Researcher: A loop phenylalanine, just ahead of a strand of alanines, glycine and valines, marks this site on a bacterial small RNA 2'-O-methyltransferase.

The target sequence is: MLHGALTNRDRRLAGFDAAGVVEVIEHIDPPMLDAFASALFGAARPKTIVLTTPNVEYNAKFEAPHGHRLRHADHRFEWSRAEFEAWAREMADRFRYELRIDGIGDSDPEFGPPTQMAVFTCS

The starting minibinder, 68 residues long, is: QLSSFLELMLEEFKKAIREQLPDEEELEEILEELEAIFETWPSMGVKPRRVILIVGGGTVFPAENDNQ

Here is the predicted structure of the unmutated complex.
Amino acid sequence: MLHGALTNRDRRLAGFDAAGVVEVIEHIDPPMLDAFASALFGAARPKTIVLTTPNVEYNAKFEAPHGHRLRHADHRFEWSRAEFEAWAREMADRFRYELRIDGIGDSDPEFGPPTQMAVFTCS
Amino acid sequence: QLSSFLELMLEEFKKAIREQLPDEEELEEILEELEAIFETWPSMGVKPRRVILIVGGGTVFPAENDNQ
């Protein structure tokens, strides 16, 4: 668990030129998400960041292992595709990254992929 | 850096994740996403030397291709 590092990491994250942020933001309390983003996108500034999070719209396709509560009970929030893209674009604009949105897993024609992926790049 | 180096780095990350994330449901999901991420960097022409993974509730896995 990275709790201590997240609170003191402006220097510990320095020097990485690529970051993978895998299923992280949905575990962060919403008031602390801006601090995480500032540390990652603002202070550390890897040349590329790939970030993944669930697509809440996909939950309609299955009862999941615990139905919808598994993904809700384990997460602070889950975003629709529109919500994730809006947040990712705000991060890209604010911290001057270029952004591309992709998906991971078999996409449903109506609900999209089970996992959303944002690829951030800065020069 | 060579794509083989990125493959070695991926395998090191997988090993570390298996050792620290014993929940099989979470593990399988994370490993699939990790592979997608590691395919993304070469497709962009990116050859990272120092990679950090932040996974789940904040577990961190640093790795670097630090040749002298």
């Amino acid at each position: 668990m990275l709790h201590g590092a997240l609170t003191n990491r402006d220097r510990r994250l320095a020097g990485f030129d690529a970051a993978g942020v895998v299923e992280v933001i949905e575990h962060i309390d919403p008031p602390m998400l801006d601090a995480f983003a500032s540390a990652l996108f603002g202070a550390a500034r890897p040349k590329t960041i790939v970030l993944t999070t669930p697509n809440v719209e996909y939950n309609a396709k299955f009862e999941a292992p615990h139905g919808h509560r598994l993904r809700h009970a384990d997460h602070r929030f889950e975003w629709s595709r529109a919500e994730f893209e809006a947040w990712a674009r705000e991060m890209a604009d604010r911290f001057r990254y270029e952004l591309r949105i992709d998906g991971i897993g078999d996409s449903d024609p109506e609900f999209g992929p089970p996992t959303q992926m944002a690829v951030f790049t800065c020069s | 850096q060579l794509s083989s180096f990125l493959e070695l780095m991926l395998e090191e990350f997988k090993k570390a994740i298996r050792e620290q994330l014993p929940d099989e449901e979470e593990l399988e999901e994370i490993l699939e996403e990790l592979e997608a991420i590691f395919e993304t960097w070469p497709s962009m022409g990116v050859k990272p030397r120092r990679v950090i993974l932040i996974v789940g509730g904040g577990t961190v896995f640093p790795a670097e291709n630090d040749n002298q």

How do they meet?

Modeller: Every structure and binding outcome here is computed, not measured. The binder's first strand pairs with the target's backbone from Asp17 to Val22, passing that phenylalanine, Phe16, which the binder's second strand also touches. The binder's second helix lies across target Val22, Val50, Ile104 and Val119.

Researcher: The first mutant changes binder glutamate 33 to leucine in that helix, and valine 60 to methionine in the second strand. What happens?

Modeller: Predicted affinity increases, making this the running best. Leu33 keeps the glutamate's contacts with target Val22, Glu23, Ile104 and Thr115, giving up a hydrogen bond to Thr52 but removing a negative charge beside Glu23. Val60 only grazed target Leu2, whereas Met60 rests against Arg12 and Leu13. Less repulsion and better packing could both contribute.

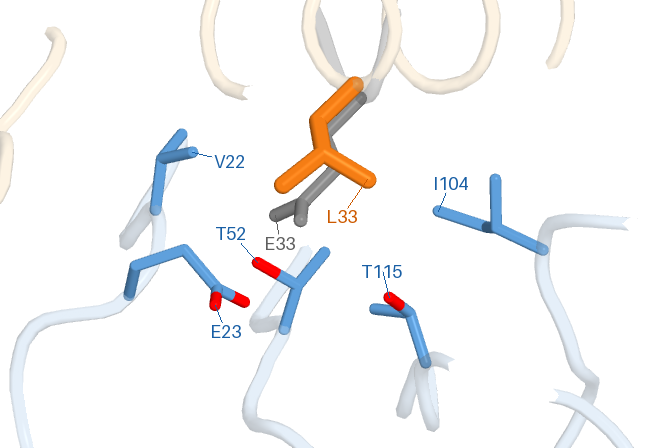
Glutamate 33 to leucine, with the old side chain gray, the new one orange, and target Val22, Glu23, Thr52, Ile104 and Thr115 blue. Only one of the repeated predictions is pictured each time, with dashes for its possible hydrogen bonds; the discussion ignores those that don't recur across predictions.

Researcher: What about adding alanine 36 to valine and proline 42 to alanine, both in the second helix?

Modeller: The modelled interface improves, and both replacements join the running best. Ala36 touched target Ile104; the larger valine also reaches Met117, plausibly covering this hydrophobic patch more fully. Binder position 42 has no consistent target contact either way, though removing a proline may suit the helix.

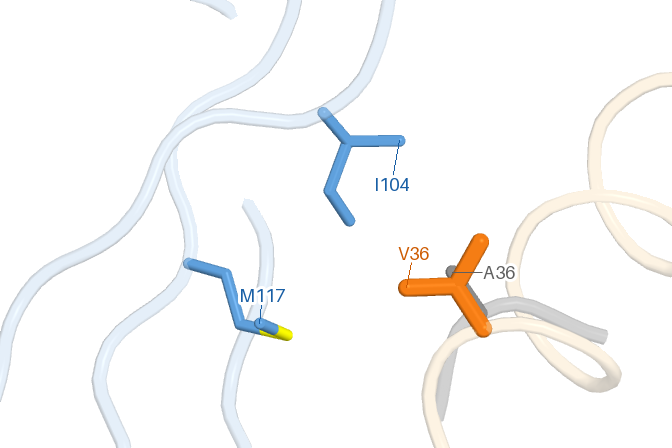
Alanine 36 to valine, with target Ile104 and Met117.

Researcher: And isoleucine 54 to glutamine in the first strand, with methionine 60 to histidine?

Modeller: Predicted affinity decreases, so neither is kept. Gln54 preserves the backbone hydrogen bonds to target Gly20 and Val22, but puts a polar amide against Leu6 and Val24. Met60 lies against target Arg9 and Leu13 in the running best, while His60 merely brushes Leu13. Both replacements bring polarity to largely hydrophobic surroundings, a likely cost.

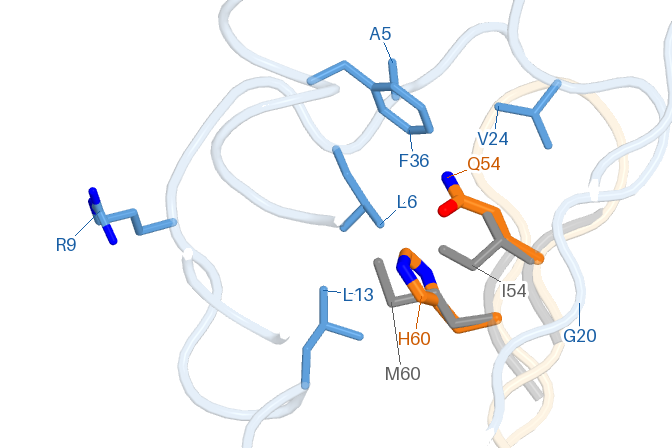
Isoleucine 54 to glutamine and methionine 60 to histidine, with target Leu6, Arg9, Leu13 and Val24.

Researcher: How does leucine 33 to lysine fare, together with arginine 50 to serine in the first strand?

Modeller: Predicted affinity is about level, and the running best stands. Lys33 meets the same target residues as leucine, presumably through its hydrocarbon stem. Ser50 retains the arginine's hydrogen bond to the backbone of target Gly15, its contact with Phe16 and its pairing with Asp17 and Ala18. A long, positive side chain seems dispensable there.

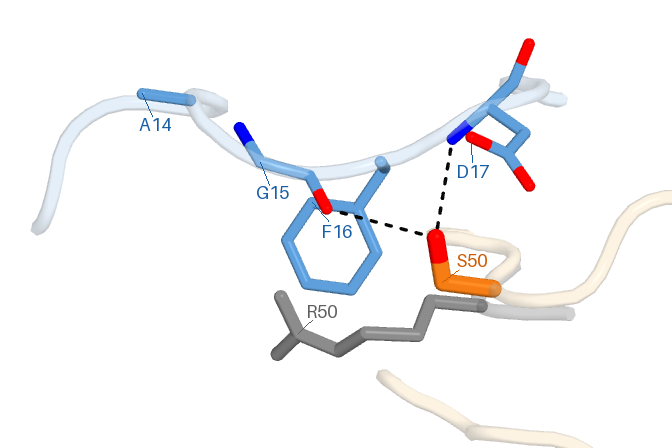
Arginine 50 to serine, with target Gly15, Phe16 and Asp17.

Researcher: What follows from arginine 50 to aspartate and methionine 60 to glutamate?

Modeller: The modelled interface deteriorates, and the pair is dropped. Asp50 holds the strand pairing but loses the hydrogen bond to target Gly15. Glu60 gives up the methionine's hold on target Arg9 and Leu13, forming no lasting salt bridge despite Arg9's opposite charge. Either loss could be responsible.

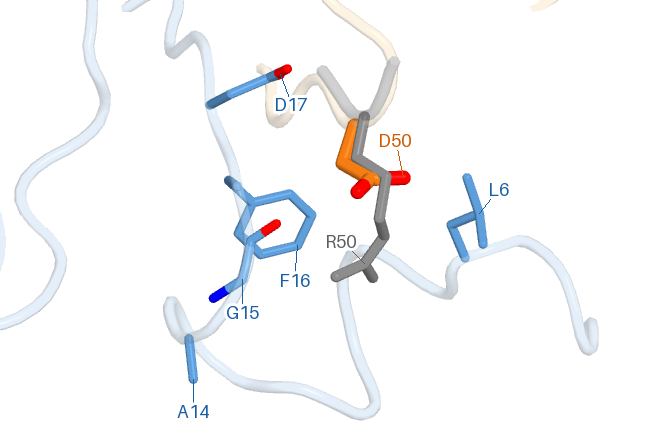
Arginine 50 to aspartate, with target Gly15, Phe16 and Asp17.

Researcher: Suppose the replacements are arginine 49 to lysine, in the loop before the first strand, and arginine 50 to isoleucine.

Modeller: Predicted affinity decreases relative to the running best. Lys49 keeps the backbone hydrogen bond to target Asp17. Ile50 still touches target Phe16, but its side chain cannot hydrogen bond to Gly15, and its pairing with Ala18 disappears. Binder Met60 also leaves target Leu13. A less secure start to the strand may explain the result.

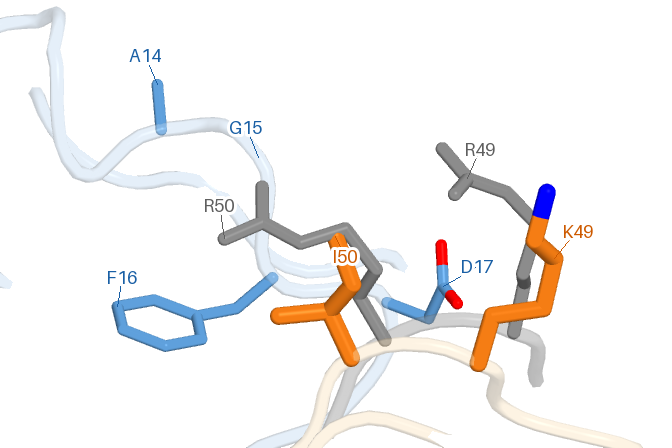
Arginine 50 to isoleucine and arginine 49 to lysine, with target Gly15, Phe16 and Asp17.

Researcher: Within the first strand, what do isoleucine 52 to phenylalanine and leucine 53 to valine do?

Modeller: They leave predicted affinity much the same and are not carried forward. Ile52 sits against target Phe16 and Ala19; the ring additionally reaches Leu13, Leu40, Ala44 and Pro46. However, Val53 only skims target Gly20, which leucine covered, and binder Val36 loses target Met117. Gains and losses may cancel.

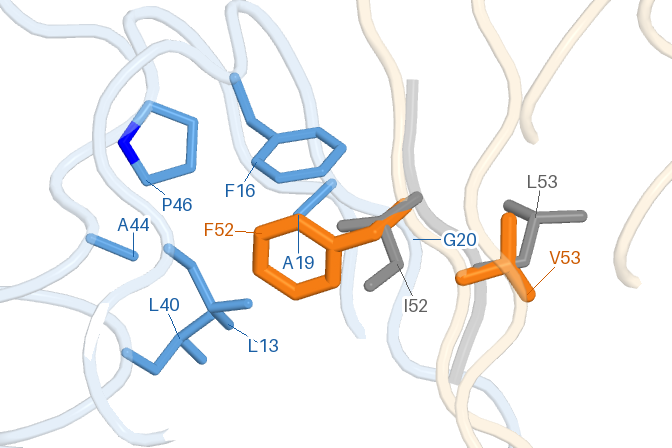
Isoleucine 52 to phenylalanine and leucine 53 to valine, with target Phe16, Ala19, Gly20 and Leu40.

Researcher: And proline 48 to leucine in the loop, with leucine 53 to alanine?

Modeller: The modelled interface holds about steady, so the running best stays. Leu48 takes over the proline's contact with target Ala18, while Ala53 scarcely reaches target Gly20. Close coverage of that glycine by binder position 53 appears unnecessary.

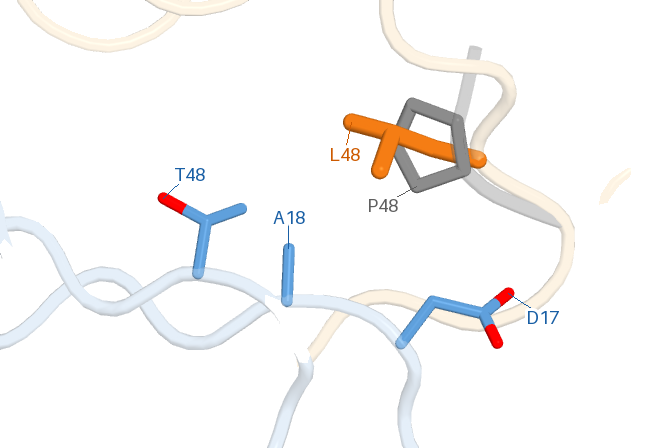
Proline 48 to leucine, with target Asp17, Ala18 and Thr48.

Researcher: What about proline 48 to glycine, with valine 51 to leucine in the first strand?

Modeller: Predicted affinity decreases sharply, and both are discarded. Gly48 loses target Ala18 and only brushes Asp17, while Leu51 touches target Ala18 as valine did. Binder Trp41 also loses its packing and hydrogen bond with target Thr48. Glycine removes a hydrophobic side chain and may loosen the loop, but the leucine could share the blame.

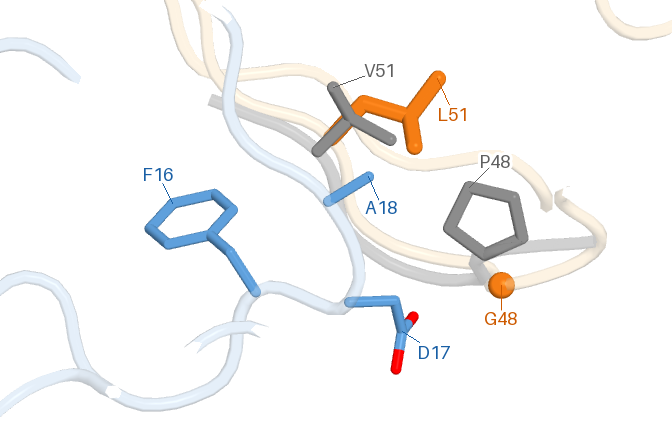
Valine 51 to leucine and proline 48 to glycine, with target Phe16, Asp17 and Ala18.

Researcher: How do tryptophan 41 to tyrosine in the second helix and glycine 58 to alanine in the second strand compare?

Modeller: With these, the modelled interface deteriorates, leaving the running best in place. Trp41 lies against target Ala18, Ala19, Thr48 and Val50, and hydrogen bonds to Thr48. Tyrosine loses the Ala19 packing and bonds instead to the backbone of Ala19 and Gly20. Binder position 58 makes no lasting contact either way. Binder Val36 loses target Met117, so the helix may sit differently; new hydrogen bonds need not bring a net gain.

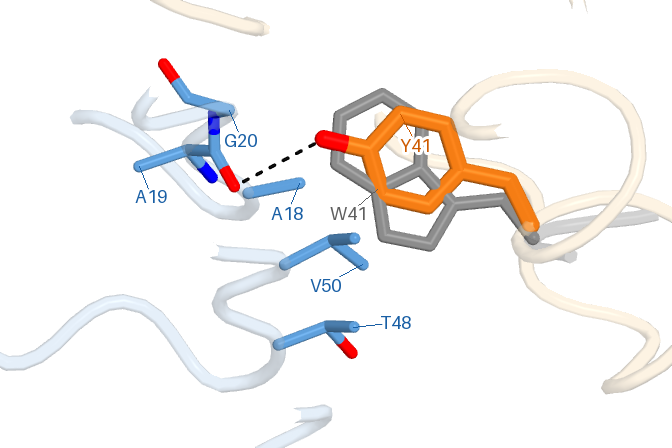
Tryptophan 41 to tyrosine, with target Ala18, Ala19, Gly20, Thr48 and Val50.

Researcher: In the second strand, what comes of methionine 60 to proline and proline 62 to asparagine?

Modeller: Predicted affinity decreases, and the mutant is set aside. Pro60 no longer engages target Arg9 or Leu13, whereas Asn62 maintains the contact with target Phe16. Proline lacks methionine's reach and a backbone hydrogen bond donor, so it may both shed packing and disturb the strand, though its effect is not isolated.

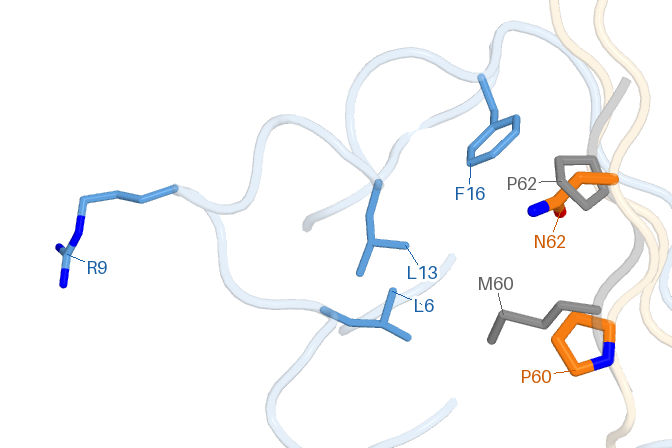
Methionine 60 to proline and proline 62 to asparagine, with target Arg9, Leu13 and Phe16.

Researcher: And arginine 49 to leucine with leucine 53 to glutamate?

Modeller: The modelled interface deteriorates greatly; neither is retained. Leu49 preserves the backbone bond to target Asp17 but removes a positive charge near that acid. Glu53 still lies over target Gly20, where a carboxylate would probably shed water without finding a compensating partner. Both positions keep their contacts, so a charge effect is only an inference.

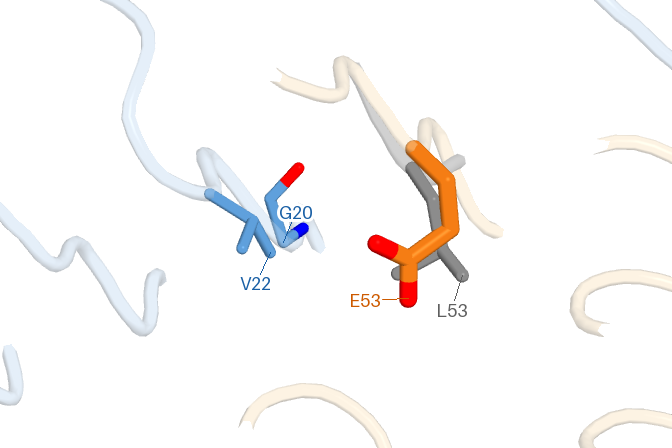
Leucine 53 to glutamate, with target Gly20 and Val22.

Researcher: What is the result of leucine 33 to phenylalanine and isoleucine 52 to glutamate?

Modeller: A decrease in predicted affinity, so the running best is unchanged. Phe33 has the same target neighbours as leucine. Glu52 keeps the backbone pairing with target Ala18 and Gly20 but loses Ala19 and sets a charge against Phe16. That hydrophobic setting probably suits an acid poorly, although the ring at binder position 33 may also matter.

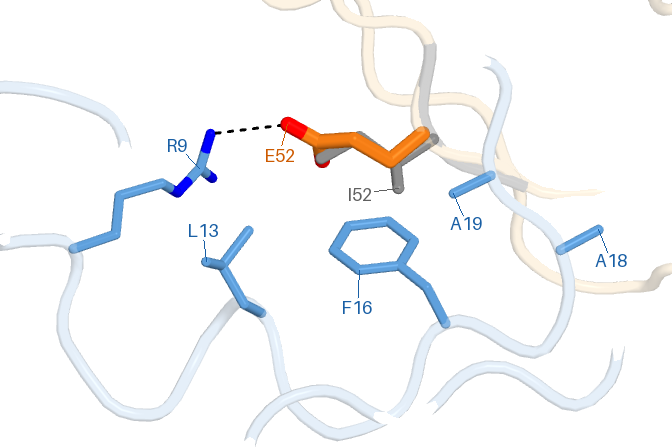
Isoleucine 52 to glutamate, with target Leu13, Phe16, Ala18 and Ala19.

Researcher: Back in the second helix, how about tryptophan 41 to phenylalanine and methionine 44 to leucine?

Modeller: Predicted affinity hardly moves, and the pair is not adopted. Phe41 retains target Ala18, Thr48 and Val50, without the Ala19 contact or the hydrogen bond to Thr48. Leu44 trades methionine's packing against target Val119 for glancing contacts there and nearby. An aromatic ring without a hydrogen bond donor seems adequate at binder position 41.

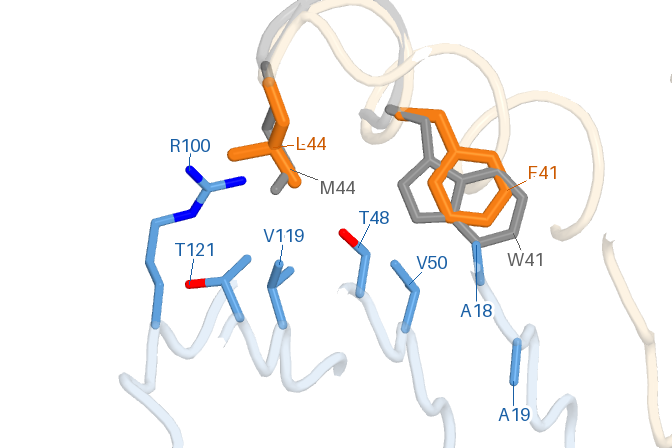
Tryptophan 41 to phenylalanine and methionine 44 to leucine, with target Ala18, Thr48, Val50 and Val119.

Researcher: And leucine 33 to isoleucine, with valine 55 to isoleucine in the first strand?

Modeller: The modelled interface is comparable, and the running best remains. Ile33 keeps target Val22, Glu23 and Ile104 while exchanging Thr115 for Thr52. Ile55, like valine, only grazes target Val22 and Val24. These conservative replacements apparently offer much the same hydrophobic surface.

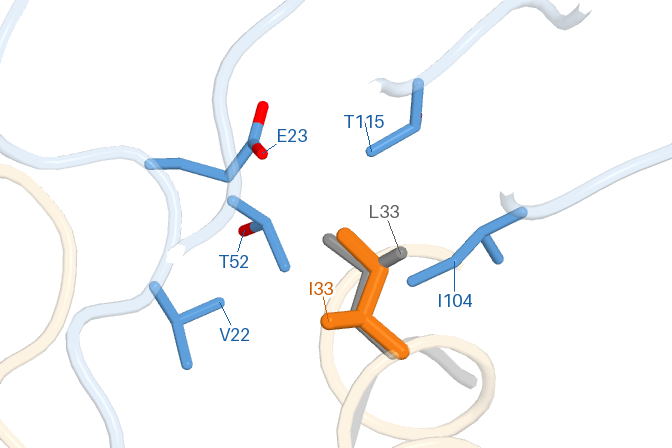
Leucine 33 to isoleucine, with target Val22, Glu23, Thr52, Ile104 and Thr115.

Researcher: What happens with proline 48 to arginine and isoleucine 52 to methionine?

Modeller: Predicted affinity decreases steeply, and neither stays. Arg48 leaves target Ala18 for Asp17 and brings its positive charge near target Lys47. Met52 reproduces the isoleucine's contacts. Binder Trp41 loses target Thr48 entirely, as in the Gly48 mutant. Repulsion and a displaced loop are plausible causes, though methionine cannot be cleared.

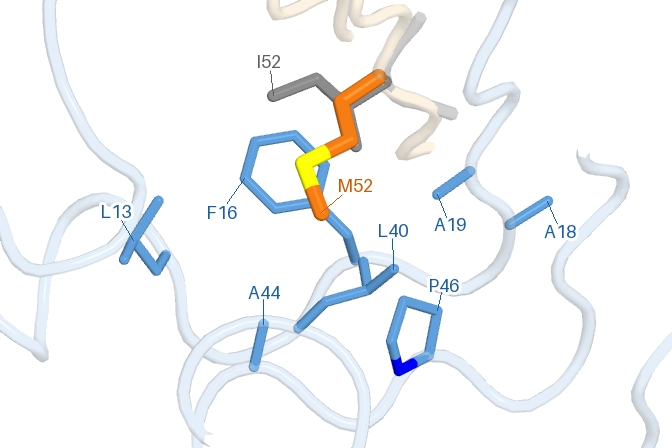
Isoleucine 52 to methionine, with target Leu13, Phe16, Ala18 and Ala19.

Researcher: How do two loop replacements fare, leucine 21 to isoleucine and arginine 49 to lysine?

Modeller: Predicted affinity is essentially unchanged, so the running best holds. Binder position 21 has no persistent target contact with either side chain, and Lys49 keeps both the positive charge and the backbone bond to target Asp17. Its tolerance here suggests that Ile50 was the liability in the earlier Lys49 mutant.

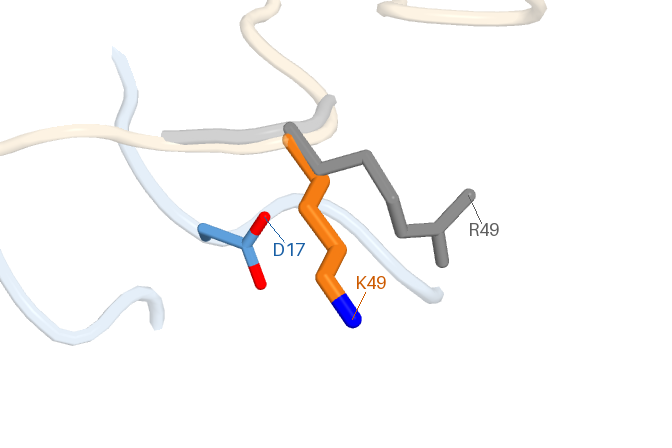
Arginine 49 to lysine, with target Asp17.

Researcher: Which design is best overall?

Modeller: The second mutant, whose modelled interface is confidently predicted and greatly improved over the start. It carries glutamate 33 to leucine, alanine 36 to valine, proline 42 to alanine and valine 60 to methionine.

Its sequence is: QLSSFLELMLEEFKKAIREQLPDEEELEEILELLEVIFETWASMGVKPRRVILIVGGGTMFPAENDNQ

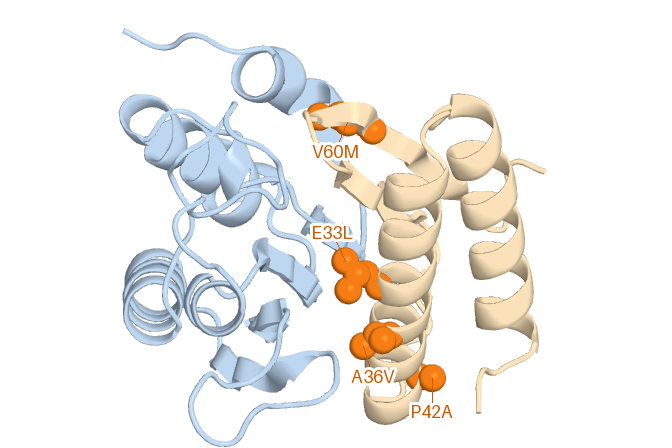
The whole final complex, with the target pale blue, the binder pale orange and side chains that differ from the start as orange spheres.

Researcher: What does this target want from a binder?

Modeller: The predictions favor a strand paired with target Asp17 to Val22 through binder positions 50, 52, 54 and 56, flanked by hydrophobic packing. Because replacements come in pairs, individual preferences remain inferences.

On the binder's helix, they favor leucine or isoleucine at 33, with lysine also tolerated beside target Glu23; valine at 36, against target Ile104 and Met117; and tryptophan or phenylalanine at 41, over target Ala18, Thr48 and Val50. Further along the binder, they favor proline or leucine at 48, a positive residue at 49, and arginine or serine at 50 to hydrogen bond with target Gly15. Isoleucine or phenylalanine suits binder position 52 beside target Phe16, isoleucine suits 54, and methionine at 60 reaches target Arg9 and Leu13.

The predictions lean against acids at binder positions 33, 50, 52, 53 and 60, as well as tyrosine at 41, isoleucine at 50, glutamine at 54, and histidine or proline at 60. The largest predicted losses come in mutants carrying glycine or arginine at 48, or combining leucine at 49 with glutamate at 53.